# Fitting a nanobody to an S1 motif protein

The nanobody covers a patch of an S1 motif domain-containing protein from Lentzea, where largely hydrophobic strands meet loops bearing both nonpolar and charged side chains. All structures and effects described here come from computation, and none has been measured in an experiment.

Target sequence: MPVWFRRQPRYGPGVDEDQQRWERFSAHLELGQRFTGTVVLVPRPGAIGVFVDLGLPFGGFVDVLRLPREVERWPQVGTVTTFEVVWFDDRQQIRLKPLDPAYCA

Starting nanobody: QVQLQESGGGLVQPGGSLRLSCAASGTISSYRPMGWYRQAPGKERELVASIYGDDRTDYAESVEGRFTISRDNVKNTLYLQMNSLKPEDTAMYYCRDFFTSSWGQGTQVTVSS

A model of the two together, with the target as the first chain:
Amino acid sequence: MPVWFRRQPRYGPGVDEDQQRWERFSAHLELGQRFTGTVVLVPRPGAIGVFVDLGLPFGGFVDVLRLPREVERWPQVGTVTTFEVVWFDDRQQIRLKPLDPAYCA
Amino acid sequence: QVQLQESGGGLVQPGGSLRLSCAASGTISSYRPMGWYRQAPGKERELVASIYGDDRTDYAESVEGRFTISRDNVKNTLYLQMNSLKPEDTAMYYCRDFFTSSWGQGTQVTVSS
Repeated sequence: MPVWFRRQPRYGPGVDEDQQRWERFSAHLELGQRFTGTVVLVPRPGAIGVFVDLGLPFGGFVDVLRLPREVERWPQVGTVTTFEVVWFDDRQQIRLKPLDPAYCA
Repeated sequence: QVQLQESGGGLVQPGGSLRLSCAASGTISSYRPMGWYRQAPGKERELVASIYGDDRTDYAESVEGRFTISRDNVKNTLYLQMNSLKPEDTAMYYCRDFFTSSWGQGTQVTVSS
């Protein structure tokens, strides 16, 4: 993805600081980069996706389309596993896919 | 980094209502998953309400129909409207930002006659 999309600033007190931290952090992210993370929220099993704590200043999200159709195969809250970066933008969210075949689509 | 501060707790009679607020130091976008937890004495923290994506919400069975989570992205504030309060709702209430795993300091809710 072209880096120039990340240069559209969002203005306002506090927002600029968070966005600047994200821009500095995400300048070092790469597509395909791998992280070990913990699933912290599964809003609706079988829909939406799962949210992941990466031990980083910013969290990750795995879209439902990158998870198995069988909901019983989804990682549960508390599951620790490995993920790969598939996308990121100026929303301060790291888009992930799981690497363990047990959790792959 | 989002810093969080809860307020709005207090003493209320059974059947009463309270609205909790959680002020955030940064902009809360509609994509940031956030939630309210509570912890009664001697118990572990439990998630009672969450809000995520396009303001979609989910609730623990014990509070569904009585509590409403919401947020105001202009004021950078998360809310928990608590109606029909019961003694079992007595706890320290915490807000959380799941993206940064940030917690607030908590606000005490006590439901007693």

Numbering runs sequentially along each chain, with no antibody scheme. Initially, binder Y31 and P33 in CDR1 rest on target R91 and F51, respectively, and Y52 in CDR2 covers target P43 and I48. In CDR3, F98 meets target L41, and F99 meets target F51 and G59. Every swap is made in the binder, on the best design so far, called the reference.

## S to P at position 101

What does proline do in CDR3? It is predicted to be neutral and is not kept. Neither side chain holds a contact, although binder F99 picks up one with target G60.

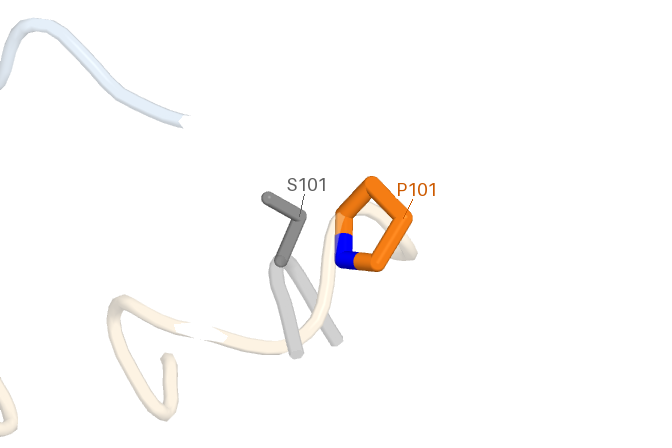
S to P at position 101, with the old side chain gray and the new orange; target residues, blue in other close-ups, are too distant to appear. The close-ups each come from a single predicted structure, whose polar contacts are dashed; the text follows the consensus of the predictions, so the two can differ.

## R to F at position 56, F to Y at 98, S to G at 101

How do these CDR2 and CDR3 swaps fare together? They are expected to reduce affinity and are dropped. Of the original residues, only F98 has a steady partner, target L41. The variant cannot be placed reliably, so its contacts are unknown.

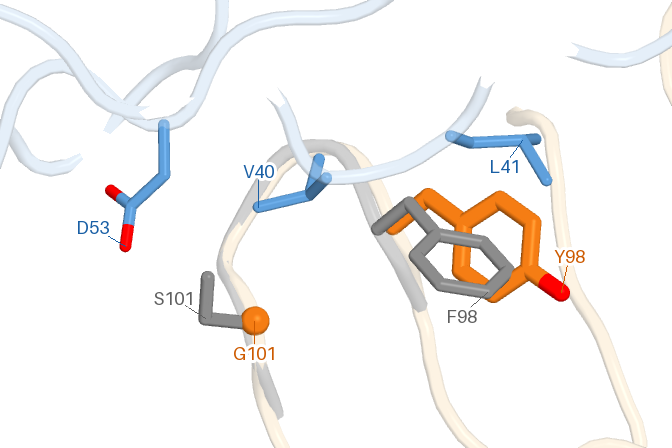
F to Y at position 98 and S to G at 101, with target V40, L41 and D53.

## G to F at position 26, Y to R at 52

What if CDR1 gains a ring and CDR2 a charge? The pair is predicted to be deleterious, and the reference stands. Binder G26 has no lasting contact, whereas Y52 covers target P43 and I48. No dependable binding arrangement emerges.

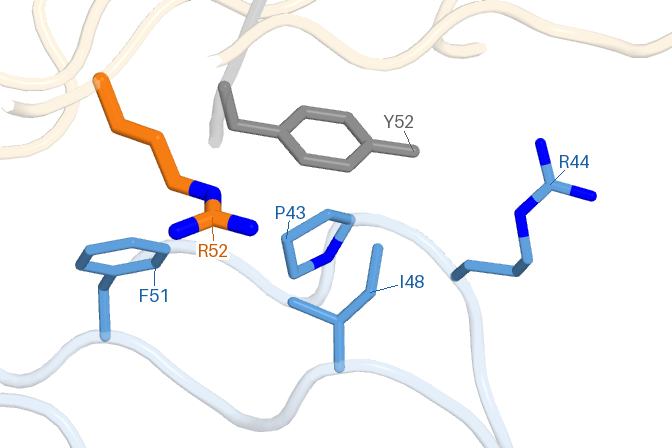
Y to R at position 52, with target P43, R44, I48 and F51.

## Y to R at position 52

What does the arginine do alone? Reduced affinity is again expected, so it is discarded. The pose is uncertain, but a flexible, charged chain probably suits the target's nonpolar P43 and I48 less well than a flat ring.

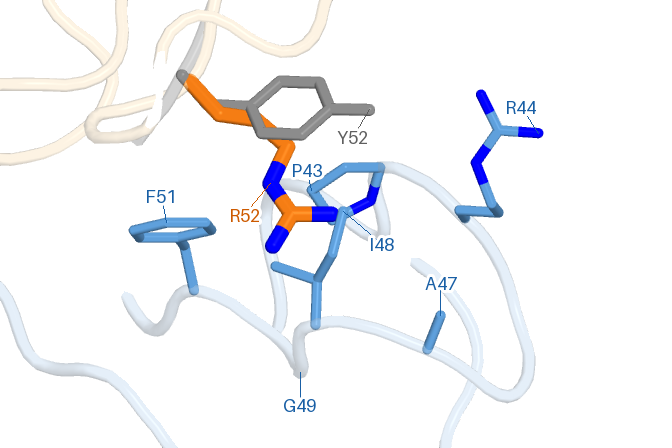
Y to R at position 52, among target residues including P43, R44, I48 and F51.

## T to V at position 27, Y to S at 52

How does serine fare here, alongside a valine in CDR1? This variant is predicted to be deleterious and is set aside. Its placement is unclear. Serine may be too short to cover target P43 and I48, while valine removes a hydroxyl where binder T27 grazes target D18.

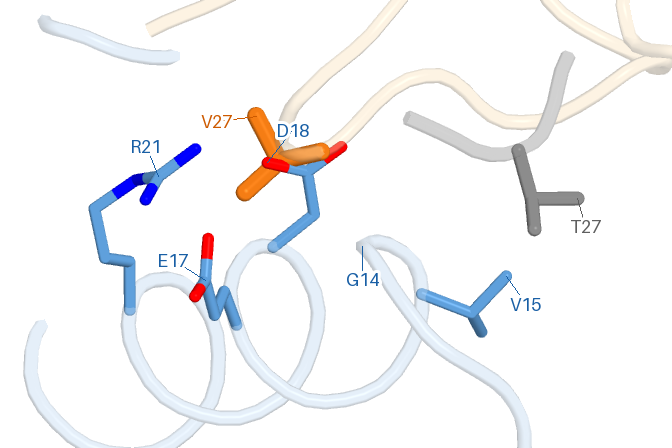
T to V at position 27, near target E17, D18 and R21.

## Y to W at position 31, F to I at 98

What comes of enlarging one ring and removing another? The swaps are expected to reduce affinity, and neither is kept. The original rings lie against target R91 and L41, respectively. The new pose is unreliable, and either swap could be responsible.

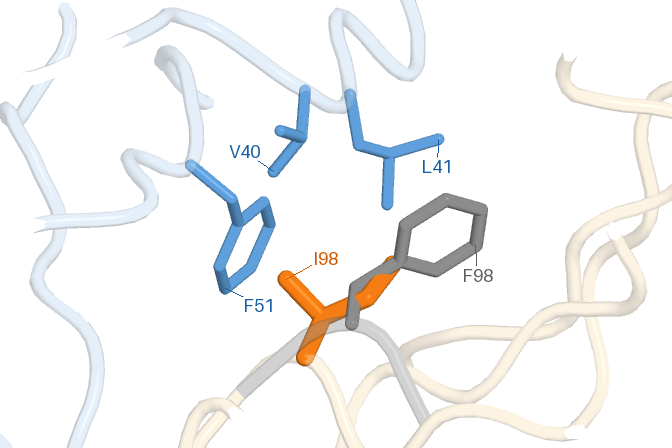
F to I at position 98, with target V40, L41 and F51.

## F to Y at position 98

Does one added hydroxyl matter? It is predicted to be deleterious, so F98 stays. The variant has no convincing pose, perhaps because burying a polar group beside target L41 costs it favorable interactions with water.

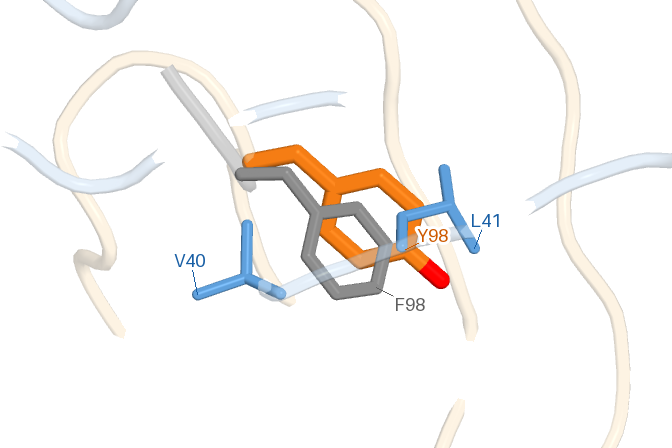
F to Y at position 98, beside target V40 and L41.

## F to M at position 98

What about methionine at the same site? It too is expected to reduce affinity and is passed over. Although the geometry is unresolved, this suggests that hydrophobicity alone is insufficient: target L41 seems to favor a rigid, nonpolar ring.

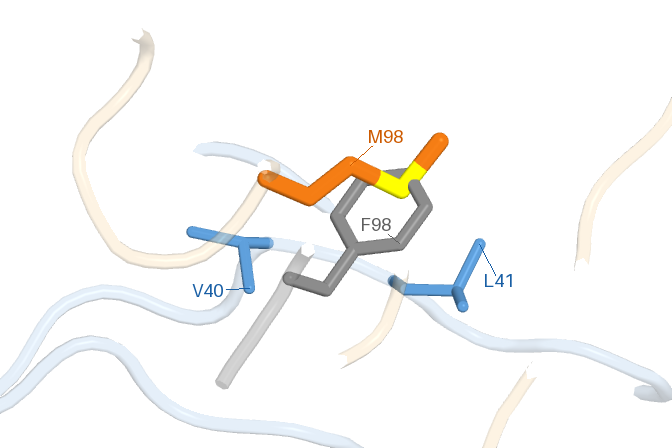
F to M at position 98, beside target V40 and L41.

## Y to Q at position 31

How does an amide compare with this CDR1 ring? The swap is predicted to be deleterious, and Y31 remains. Tyrosine offers target R91 a broad face, a common partner for arginine. Losing it may explain why the variant cannot be positioned with confidence.

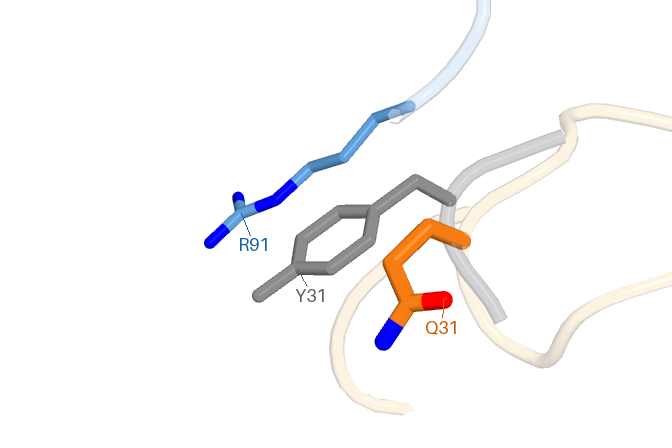
Y to Q at position 31, with target R91.

## D to W at position 58, F to T at 98, F to L at 99

What if CDR2 gains a ring while CDR3 gives up two? Lower affinity is expected, leaving the reference unchanged. Binder D58 only brushes target P43 and R44, while the phenylalanines cover target L41, F51 and G59. Lost hydrophobic cover is a plausible cause, but the pose is uncertain and no swap is isolated.

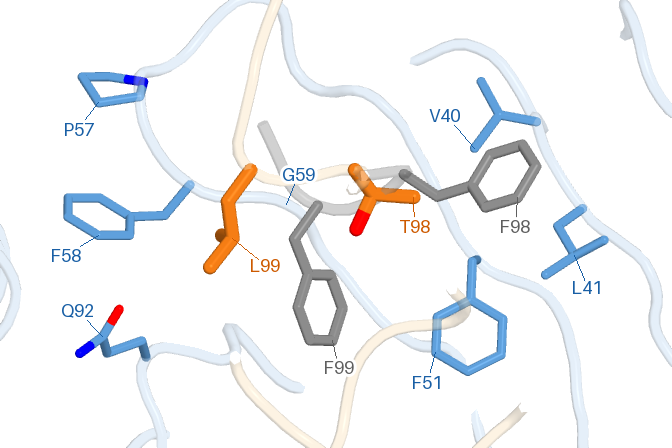
F to T at position 98 and F to L at 99, near target V40, L41, F51 and G59.

## T to G at position 100, S to G at 101

What happens with adjacent glycines in CDR3? They are predicted to be strongly beneficial, and this variant becomes the reference. Neither original residue holds a contact. Now the backbone of G100 hydrogen-bonds to target D53, which G101 lightly touches. The nanobody also shifts, so that its R32 hydrogen-bonds to the backbone of target P57 and its S50 meets target L41.

Glycine has no side chain and allows unusual backbone angles, which may let the loop settle closer. The credit belongs to the pair, since neither swap is tried alone.

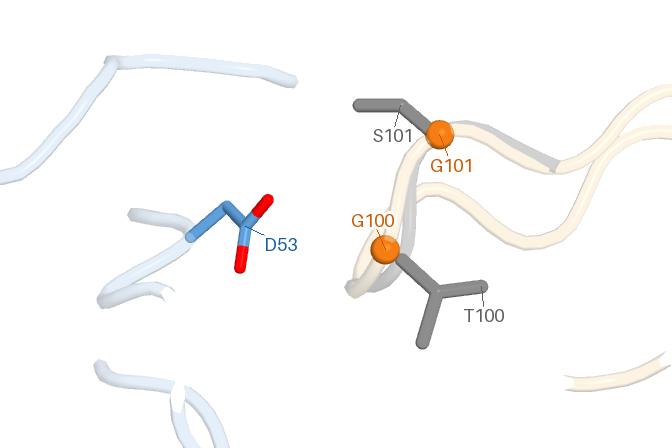
T to G at position 100 and S to G at 101, with target D53.

## G to N at position 53

What does adding an amide to CDR2 do? It is expected to reduce affinity sharply and is not adopted. Where glycine has no stable partner, binder N53 leans on target Q93 and hydrogen-bonds to it. However, the nanobody moves, parting its S50, D58 and F98 from target L41, P43 and V40, respectively. Those losses appear to outweigh the new bond.

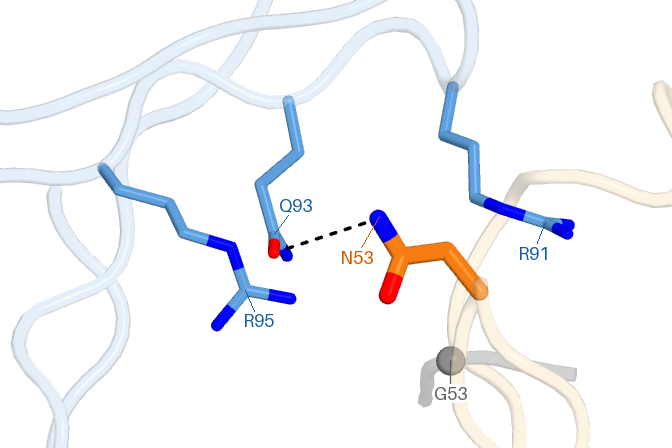
G to N at position 53, with target R91, Q93 and R95.

## Y to H at position 52, R to G at 56, F to I at 99

How do three smaller residues fare? Together they are predicted to be beneficial, giving a new reference. Binder H52 keeps a flat ring on target P43, I48 and F51, as tyrosine does. G56 gives up a glancing touch on target I48. F99, which by now spans target V40, F51, V52, D53 and G59, yields to an isoleucine that meets only G59. These contacts do not explain the gain, and no single swap can claim it.

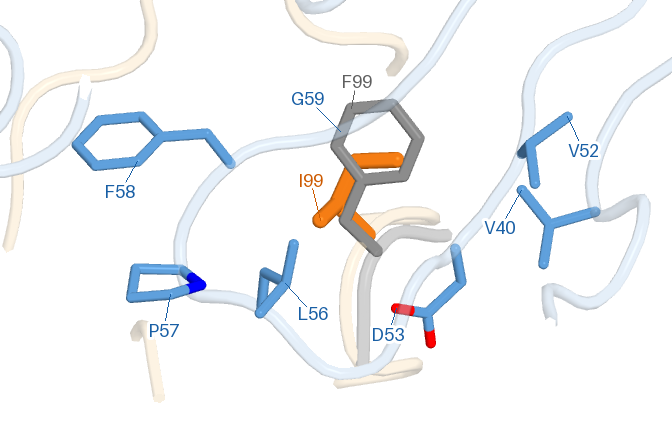
F to I at position 99, near target V40, V52, D53 and G59.

## G to N at position 53

How does this swap behave in the present reference? Here it is expected to enhance affinity, and it is carried forward. Unlike glycine, binder N53 rests on target F51 and hydrogen-bonds to target Q93, which binder Y31 now also lies against. The earlier contact losses do not recur, so the three preceding swaps may have made room for asparagine.

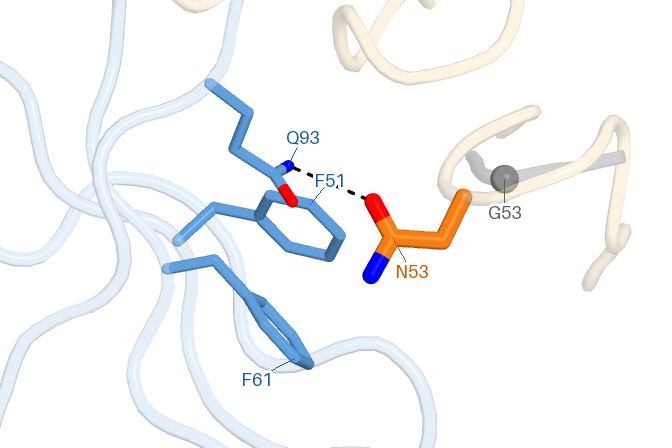
G to N at position 53, with target F51, F61 and Q93.

## T to R at position 27, Y to E at 31, S to F at 50

What follows from two charges in CDR1 and a ring in CDR2? The set is predicted to be strongly deleterious and is rejected. In the reference, T27 hydrogen-bonds to target D18, Y31 lies on target R91 and Q93, and S50 meets target L41. Lost ring packing or crowding could contribute, but there is no trustworthy pose to inspect.

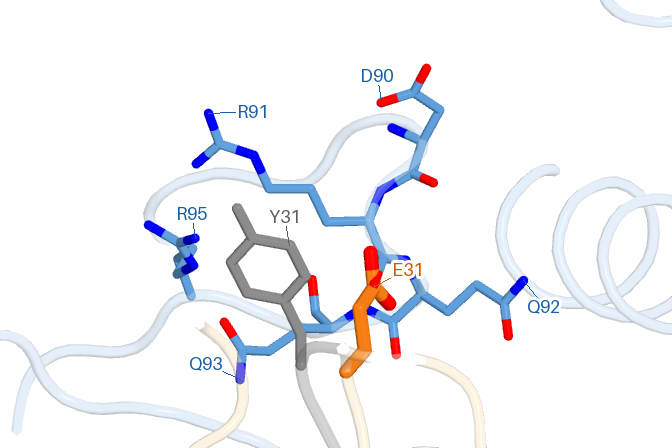
Y to E at position 31, near target D90, R91 and Q93.

## G to A at position 56

Does a methyl group matter at this CDR2 site? Affinity is expected to stay about the same, so glycine remains. Neither residue engages the target consistently.

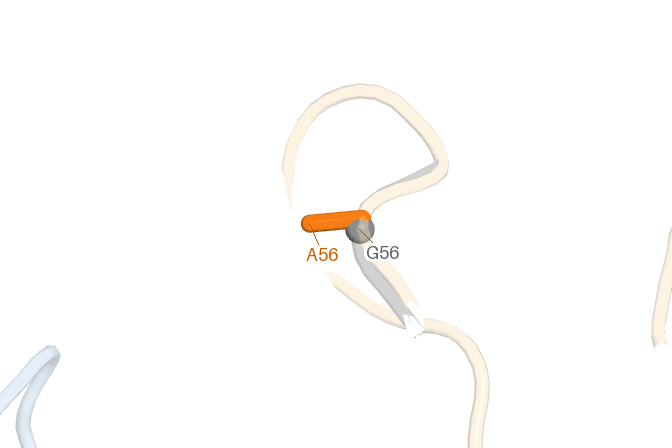
G to A at position 56, with no target residue near enough to draw.

## Y to Q at position 31, P to I at 33, D to F at 58

How does this combination across CDR1 and CDR2 fare? A large reduction in affinity is expected, and the reference holds. The swaps remove a ring from target R91 and Q93, a rigid proline from target F51, and a salt bridge from target R44. Each loss could matter, and the variant's placement is unresolved.

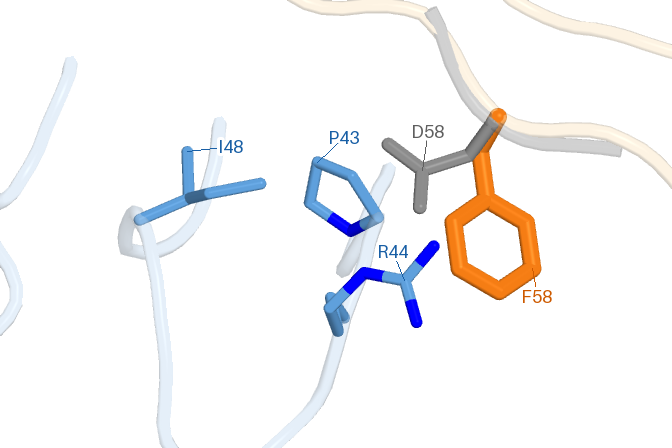
D to F at position 58, with target P43, R44 and I48.

## What this target wants from a binder

The best design carries Y to H at position 52, G to N at 53, R to G at 56, F to I at 99, T to G at 100 and S to G at 101. Its interface is modelled with confidence, and the swaps together are expected to enhance affinity greatly over the start.

Final nanobody: QVQLQESGGGLVQPGGSLRLSCAASGTISSYRPMGWYRQAPGKERELVASIHNDDGTDYAESVEGRFTISRDNVKNTLYLQMNSLKPEDTAMYYCRDFIGGSWGQGTQVTVSS

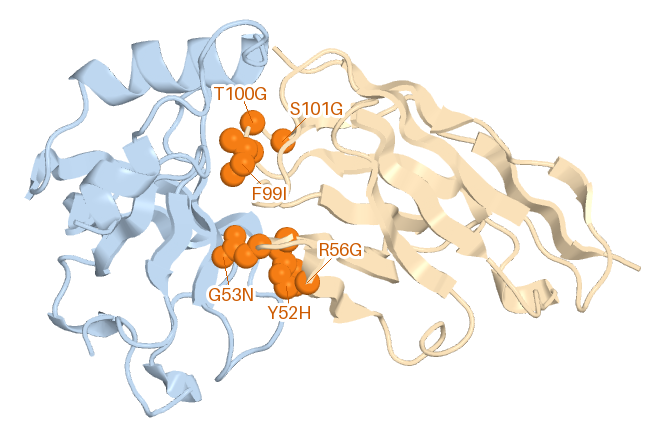
The final complex, with the target pale blue, the binder pale orange and side chains that differ from the start as orange spheres.

The predictions favor rings at three binder positions: tyrosine at 31 against target R91 and Q93, histidine or tyrosine at 52 over target P43, I48 and F51, and phenylalanine at 98 on target V40 and L41. They also favor paired glycines at 100 and 101, with a backbone hydrogen bond to target D53.

Around this core, the modelled interface pairs binder T27 with target D18, binder R32 with the backbone of target P57, and binder D58 with target R44. Asparagine at binder position 53 reaches target Q93, but is favored only after the swaps at 52, 56 and 99.

The predictions argue against glutamine at 31, arginine at 52, and tyrosine or methionine at 98, and against gaining a hydrogen bond at the cost of established packing.